The target was tRNA pseudouridine synthase A from Bacillota.

Target sequence: MKRVKLVVAYDGTAYHGWQVQPGAPTIEGELNRVLRALLDEEIKVIGASRTDAGVHALCNVAVFDTDTRIPAEKIAYALNQRLPEDIRIQASEETAPDFHPRHCDSRKTYEYRILNAQFPLPTKRLYAHFTYVPLDVDRMKQAALYLIGEHDFKSFSSPAAAVESTVRTIYQLAVTKEEDEIIIRVCGNGFLYNMVRIIAGTLIEAGRGSMEPERIKEILAAKDRAAAGPTAPACGLTLIKYEFL

Starting minibinder sequence: DMEEFVEDLVEDVQDMGEMVFDLFGTEKMLEEYKKFAEEMEKEYDVKFIIDGHEGNDVLVHVRLK

Predicted starting complex, target first:
């Protein structure tokens, strides 16, 4: 028995998120299906991050236990021959038998991509959120500064999610522009349900001028989802880095 | 099968403490989800929070009491 860690990249467009569920395709479901067929074992992967429906990843993490004689570093190649082309294993390796991706400290980095142009581009429709309203990047940067650090992020989470604590830490939050794309990059210790997409939606309101950047302070203090901006579309969001501490 | 899915959620929550994600399905499937969730709350020390959502999905939120 050995524990294998996978680094998993995926285009989330065709999937109803990570978490297996009846009646819809999911990333976890496809990993379990292909691993069970490949290894002839009852495999259930343990994922590091439960990404929402339509959200992408370059580097989510999954672990599983196996008795296979296949070397751990070769499992990625075997999986990639069988997985749908929108899921690709980037690495596979043996880990400590007690490694659990959710039971250790970590840092996660997401990017939210906005195509801010007069017209949408078909080749970007699945990986960036299009908006034609001109966005002021400097206003978005000013608003983003108020979100860095440790805060109660209750306003940036679905009100239905009654978690134990809504306090999280954002270590970095940058807004940059490359050609017609605005890129919001956020690194934190953990994110509440829809949190990054709500942050993106709120920064867009600052960028279009419907909200002063300083209003972020009031939004945080309100502890009320209704105070924040709309949840930005899933297609713009990609998990780009996962660090175990 | 929805009953098996809900039972697996209870098992997962007992291991992980909390789960939040969108459940996609027909109106009938979502009614079955609610039925089995209520049954599991009676038998196990877990809390299912079934609430509004965006679009056609139901937010699944399960945690230990």
């Amino acid at each position: 028995m050995k524990r294998v860690k996978l680094v998993v990249a995926y285009d989330g467009t065709a999937y109803h998120g990570w978490q297996v569920q009846p009646g819809a395709p999911t990333i976890e479901g496809e990993l379990n299906r292909v691993l069970r067929a490949l290894l002839d074992e009852e495999i259930k992967v343990i994922g590091a991050s439960r990404t929402d429906a339509g959200v992408h990843a370059l580097c989510n993490v999954a672990v599983f236990d196996t008795d296979t004689r296949i070397p751990a570093e070769k499992i990625a190649y075997a999986l990639n021959q069988r997985l749908p082309e929108d899921i690709r294993i980037q690495a596979s390796e043996e880990t400590a038998p007690d490694f659990h991706p959710r039971h250790c400290d970590s840092r996660k980095t997401y990017e939210y991509r906005i195509l801010n142009a007069q017209f949408p581009l078909p080749t970007k429709r699945l990986y960036a959120h299009f908006t034609y309203v001109p966005l002021d990047v400097d206003r978005m940067k000013q608003a983003a500064l108020y979100l860095i650090g440790e805060h109660d992020f209750k306003s940036f989470s679905s009100p239905a999610a009654a978690v134990e604590s809504t306090v999280r830490t954002i270590y970095q939050l940058a807004v940059t522009k490359e050609e017609d794309e605005i890129i919001i990059r956020v690194c934190g210790n953990g994110f509440l349900y829809n949190m990054v997409r709500i942050i993106a939606g709120t920064l867009i309101e600052a960028g279009r001028g419907s909200m002063e950047p300083e209003r972020i302070k009031e939004i945080l203090a309100a502890k009320d989802r209704a105070a924040a901006g709309p949840t930005a579309p899933a297609c713009g969001l990609t998990l780009i880095k996962y660090e175990f501490l | 099968d929805m009953e098996e899915f809900v039972e697996d959620l209870v098992e997962d929550v007992q291991d992980m403490g909390e789960m939040v994600f969108d459940l996609f399905g027909t109106e009938k499937m979502l009614e079955e989800y609610k039925k089995f969730a209520e049954e599991m709350e009676k038998e196990y020390d877990v809390k299912f929070i079934i609430d509004g959502h965006e679009g056609n999905d139901v937010l699944v939120h399960v945690r230990l009491k």

Every structure and outcome described here came from a computed prediction, and none from an experiment.

The first mutant carried two replacements, M16E in the binder's first helix and V20I in its first strand. M16 had rested against target R102, and V20 against target Y193. With both replacements, the predicted result was an improvement in binding, and this mutant became the reference, the design on which further changes were made and judged. E16 formed a salt bridge with R102, while I20 stayed against Y193. Giving the arginine an opposite charge plausibly helped, although this comparison could not separate the two replacements.

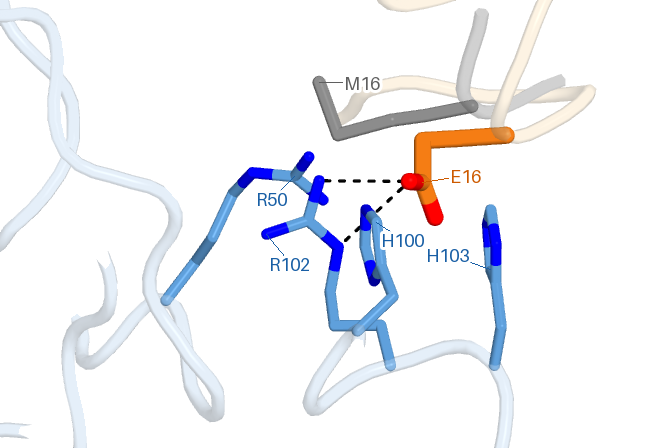
M16E near target R50, H100, R102 and H103, with the old side chain in gray, the new one in orange and target residues in blue. Here and below, any dashes link polar atoms that lie close in one sampled model; the discussion ignores those that don't recur across predictions.

D12E lengthened an acidic side chain in the first helix that had formed a salt bridge with target K44. The modelled effect was a probable wash, so the reference stood. E12 hydrogen-bonded to target Q19 instead and lay near the like charge of target E28. The new bond may have just offset the less favorable electrostatics.

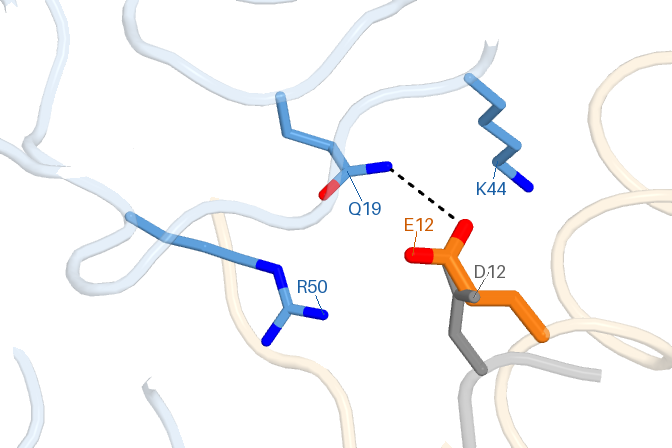
D12E with target Q19, K44 and R50.

The next mutant combined D12E, at the partner of target K44, with F21L in the first strand, where the phenylalanine had leaned on target Q19. Adding the pair was expected to make binding no different, and neither was kept. E12 now paired with target R50, and L21 still met Q19. Binder F24 gained a backbone hydrogen bond to target H16, while binder D22 lost its hydrogen bonds to target Q21 and Y193, so gains and losses may have cancelled.

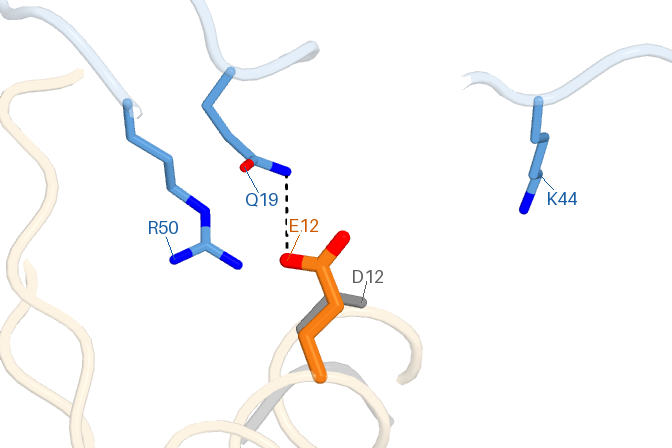
D12E in the double mutant, beside target Q19, K44 and R50.

F21L was then made alone, exchanging the aromatic ring against target Q19 for a smaller, branched side chain. The predicted grip loosened, and the mutant was dropped. L21 still touched Q19, but the binder shifted on the target, with its D8 and E11 pairing with target K44 and its D15 hydrogen-bonding to target H103. These added contacts did not explain the decline, a reminder that more polar pairs need not mean a better design.

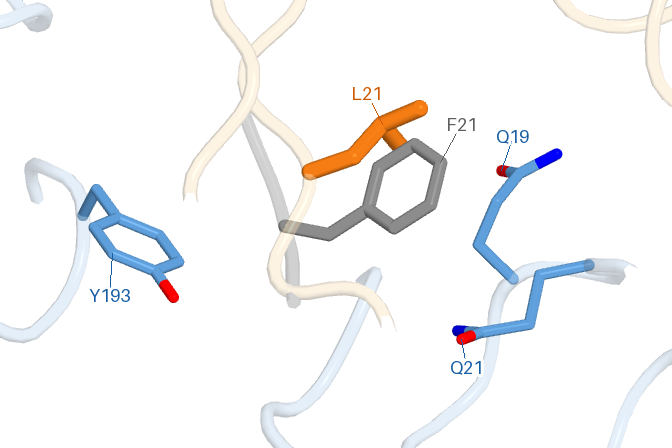
F21L with target Q19, Q21 and Y193.

E16M restored the original methionine in place of the glutamate paired with target R102, leaving binder I20 as it was. The computed result was a loss of binding, so E16 stayed. M16 lay against target R50 and R102 but could offer neither arginine a negative charge. This reversal isolated position 16 and suggested that the acid had contributed to the first mutant's gain.

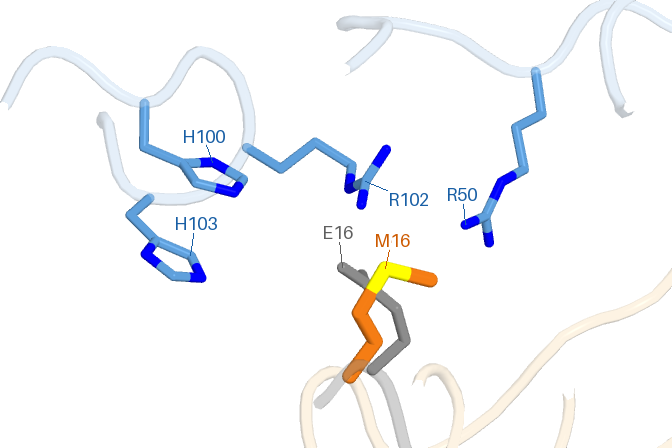
E16M among target R50, H100, R102 and H103.

H53Q altered a residue in the binder's second strand that had no lasting contact with the target. The prediction was a probable improvement, and the mutant became the reference. Q53 made no consistent contact either, so the interface offered no explanation. An effect on the binder's own fold was one possibility.

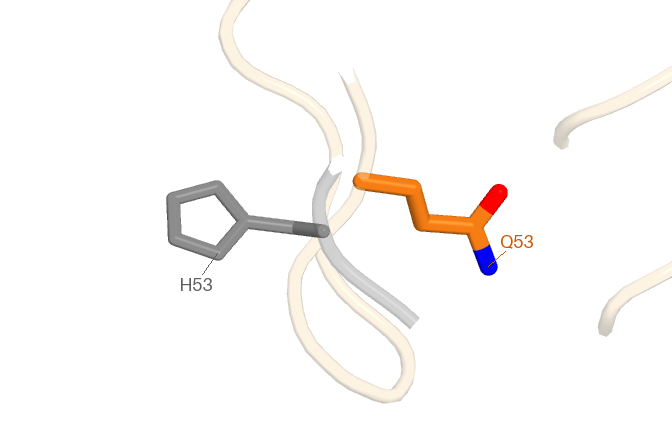
H53Q, with no target residue near enough to be drawn.

F5N and R63S came together. In the first helix, F5 had lain against target Q21 and P22, whereas R63 in the third strand had no regular partner on the target. Adding them was predicted to make binding far weaker, and both were discarded. N5 touched target V20, the binder moved, and its L23 and F24 lost their contacts with target Q21, F24 also leaving target H16. Trading a broad nonpolar ring for a small amide probably unseated the binder from this loop, though R63S could have contributed.

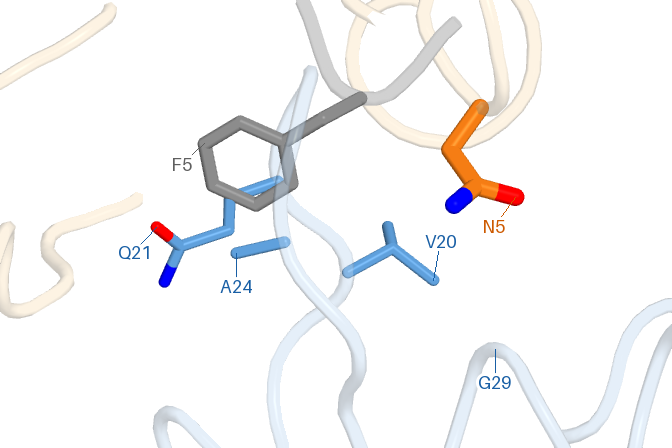
F5N near target V20, Q21, A24 and G29, with the old binder laid onto the new pose.

E16M was tried again, now in the reference containing Q53, where E16 formed salt bridges with both target R50 and R102. The modelled grip loosened greatly, and the glutamate was retained. Methionine once more touched both arginines without balancing their charge. The penalty may have been larger this time because the acid had also been engaging R50.

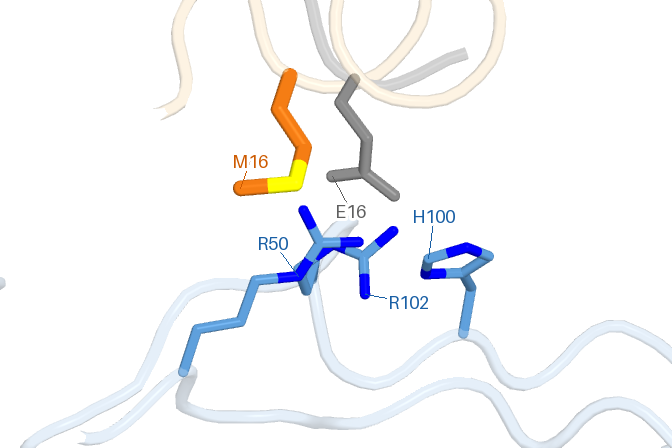
E16M beside target R50, H100 and R102.

Another mutant joined F21L to G25A. Binder F21 had contacted target Q19, and G25, in the loop after the first strand, had no persistent target contact. With the two in place, the result was an improvement in predicted binding, and both entered the reference. L21 remained on Q19, and A25 found no steady partner. Binder D8 took over target K44 from D12, which now engaged target Q19 and R50, while binder M29 left target P22.

Because F21L alone had been unfavorable in an earlier reference, its effect seemed to depend on context. Alanine might have stiffened the loop and helped the helix settle, but G25A was never tested by itself.

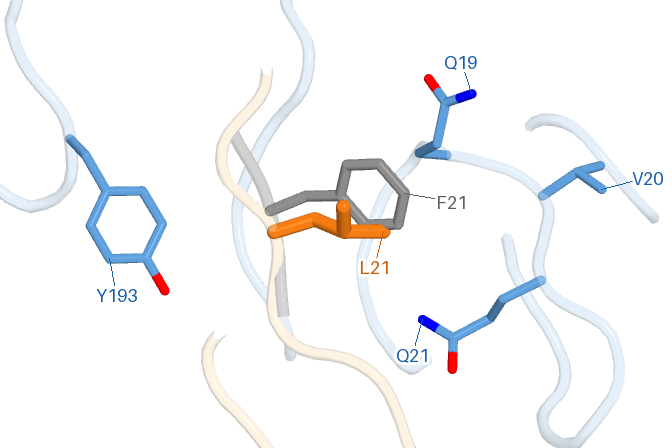
F21L with target Q19, V20, Q21 and Y193.

D1R and F5L changed the binder's amino-terminal end, where D1 had only grazed target P22 and F5 had covered target V20, Q21 and P22. The computed verdict was a probable impairment, and the reference was unchanged. R1 remained at the margin, L5 no longer reached V20, and binder D12 lost its hydrogen bond to target Q19. Leucine may have been too small to replace the ring, although the charge reversal at position 1 could not be excluded as a cause.

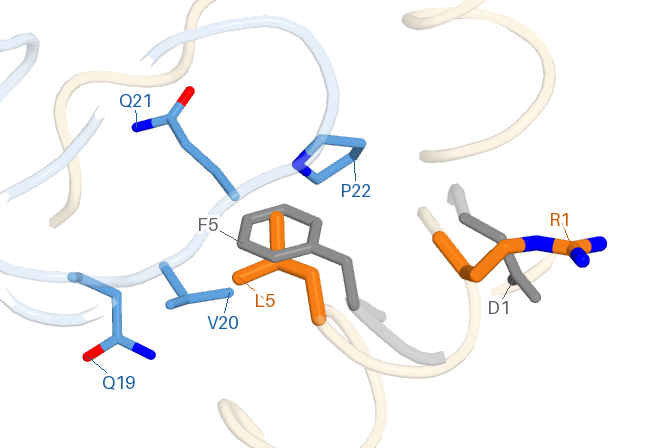
F5L and D1R near target Q19, V20, Q21 and P22.

D15L and E16V put nonpolar side chains in place of neighboring acids in the first helix. D15 had hydrogen-bonded to target H103, and E16 had paired with target R102. Together they were expected to make binding much weaker, and they were set aside. L15 rested on H103 without the hydrogen bond, and V16 scarcely reached target R50 and R102. The outcome fitted a preference for acids at this basic patch, though valine's poor fit to helices may also have mattered.

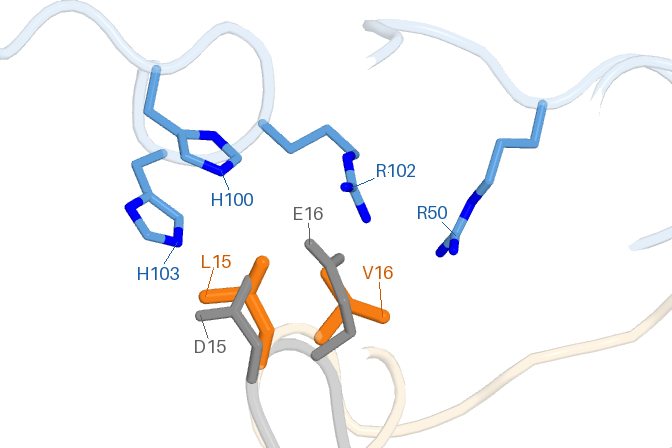
E16V and D15L facing target R50, H100, R102 and H103.

E18R reversed the charge of a first-strand residue that had sat against target A162. The mutant's predicted grip loosened, so E18 was kept. R18 touched target A161 and formed a salt bridge with target E164, and binder H61 gained a hydrogen bond to the backbone of target A160. These contacts did not account for the loss. Extra positive charge might have been unwelcome on a binder facing several basic residues.

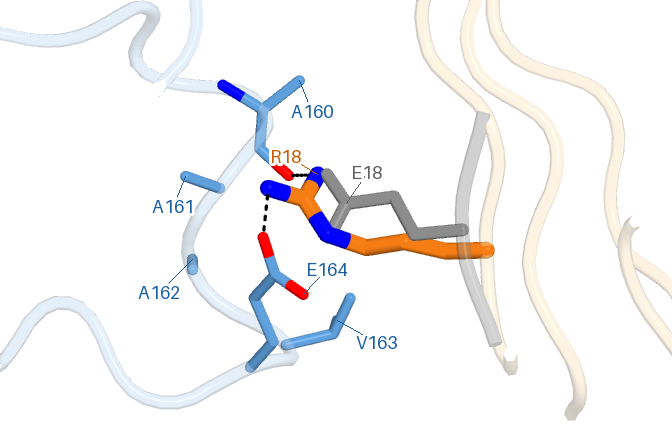
E18R along target A160, A161, A162, V163 and E164.

E16Y was paired with F24Q. Binder E16 had been bridged to target R102, and F24, in the first strand, had nestled against target H16, G23 and A24. The modelled result was a large loss of binding, and neither was carried forward. Y16 made a hydrogen bond to R102 in place of the salt bridge. Q24 preserved the backbone hydrogen bond to target Q21 but lost G23. Given the methionine reversals, the missing charge probably mattered, while the cost of removing the F24 ring remained uncertain.

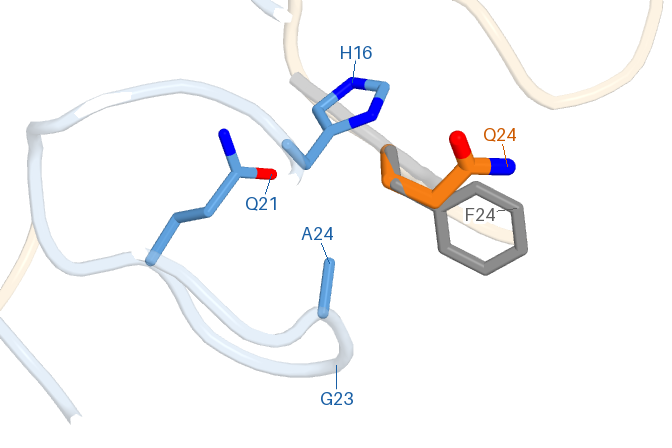
F24Q with target H16, Q21, G23 and A24.

D1Y and M19D replaced the terminal residue that had brushed target P22 and a first-strand methionine that had lain against target R50. The prediction was a probable impairment, leaving the reference as it was. Y1 hardly met P22, while D19 formed a salt bridge with R50 and a hydrogen bond to target Q19. Binder D15 lost its bond to target H103. Stripping water from the aspartate and giving up methionine's packing may have cost more than the new pairing returned, though neither replacement was isolated.

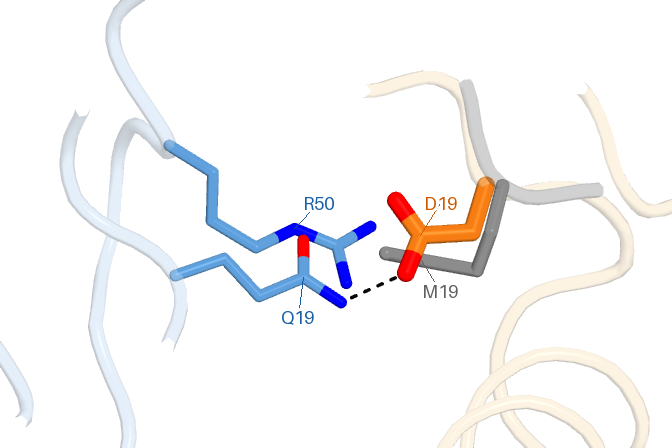
M19D beside target Q19 and R50.

E11K and I20A changed a first-helix acid with no stable target contact and the isoleucine lying on target Y193. Adding them was expected to leave binding about the same, and they were not adopted. K11 had no steady partner, and A20 still touched Y193. Binder E18 gained a hydrogen bond to the backbone of target A162, while binder D22 came near the like charge of target D52. Position 20 seemed to tolerate a smaller side chain, unless the other changes masked a loss.

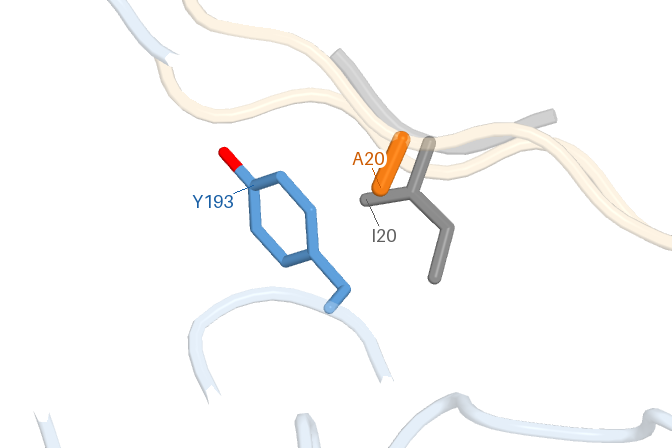
I20A against target Y193.

D51E lengthened an acid in the second strand that had touched target A160. The computed grip tightened, and this mutant became the reference. E51 lay against target P159 and formed no salt bridge, while binder E16 kept its charge pairing with target R102 but no longer packed against it. The extra methylene may have fitted the proline ring better, and glutamate also generally suits a strand better than aspartate does.

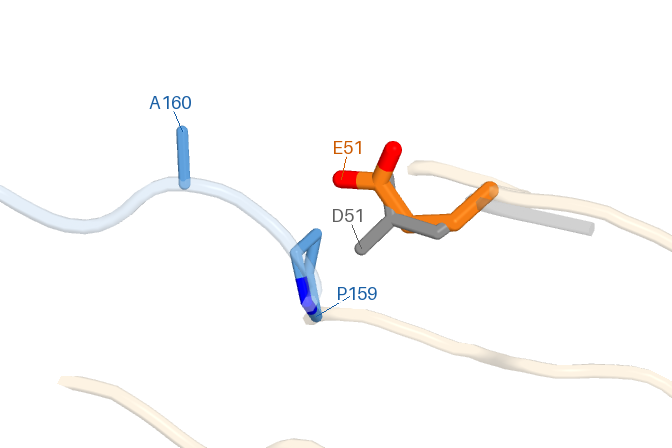
D51E with target P159 and A160.

D22A trimmed a first-strand residue that had rested on target H16 and made backbone hydrogen bonds to target H16 and Q21. With alanine there, the predicted result was a loss of binding, so D22 stayed. A22 kept the bond to Q21 but lost its hold on H16, and renewed packing of binder E16 on target R102 did not make up the difference. The aspartate may have helped position the strand, which would explain how a side-chain replacement cost a backbone bond.

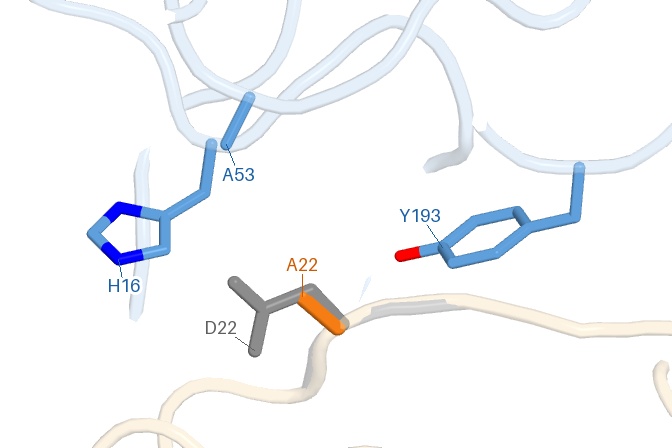
D22A near target H16, A53 and Y193.

The best design overall carried M16E, V20I, F21L, G25A, D51E and H53Q. It was predicted to bind far better than the starting minibinder, and its interface was modelled with confidence.

Final sequence: DMEEFVEDLVEDVQDEGEMILDLFATEKMLEEYKKFAEEMEKEYDVKFIIEGQEGNDVLVHVRLK

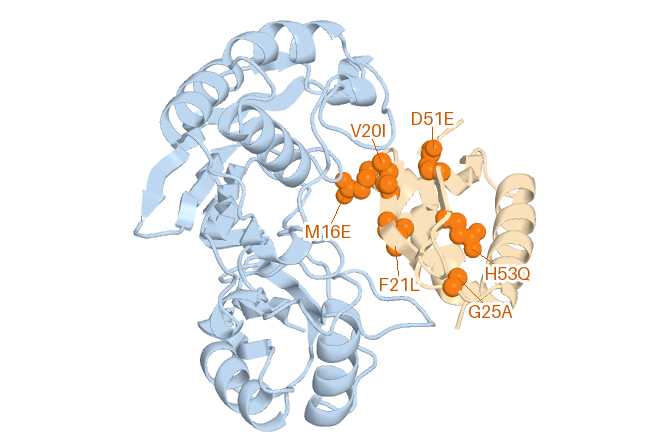
The whole final complex, with the target in pale blue, the binder in pale orange and the side chains that differ from the start as orange spheres.

Taken together, the predictions favored a binder whose first helix presented acids to the target's basic residues. The clearest case was E16 opposite target R102, since every mutant that removed this glutamate fared worse. Alongside it, binder D8 paired with target K44, D12 with target R50 and Q19, and D15 with target R102 and H103. Lengthening D12 to glutamate brought no gain.

Along the target loop from H16 to A24, the predictions favored nonpolar cover and backbone hydrogen bonds, supplied mainly by binder F5, D22, L23 and F24. Aspartate was preferred to alanine at position 22, and the rings at 5 and 24 appeared worth keeping, although each was only replaced alongside another residue. Leucine at 21 was part of a gain only with A25 and Q53 present. Around target P159 and Y193, the favored design packed with binder I20, E51, L59 and H61, with glutamate preferred to aspartate at 51 and some apparent latitude in size at 20.

The changes to avoid, according to these predictions, were neutralizing binder position 16, shrinking the side chains that held the target loop, and introducing charges at 18 or 19 merely to make a salt bridge. The mutants containing R18 and D19 each gained such a pair, and each was still predicted to bind more weakly.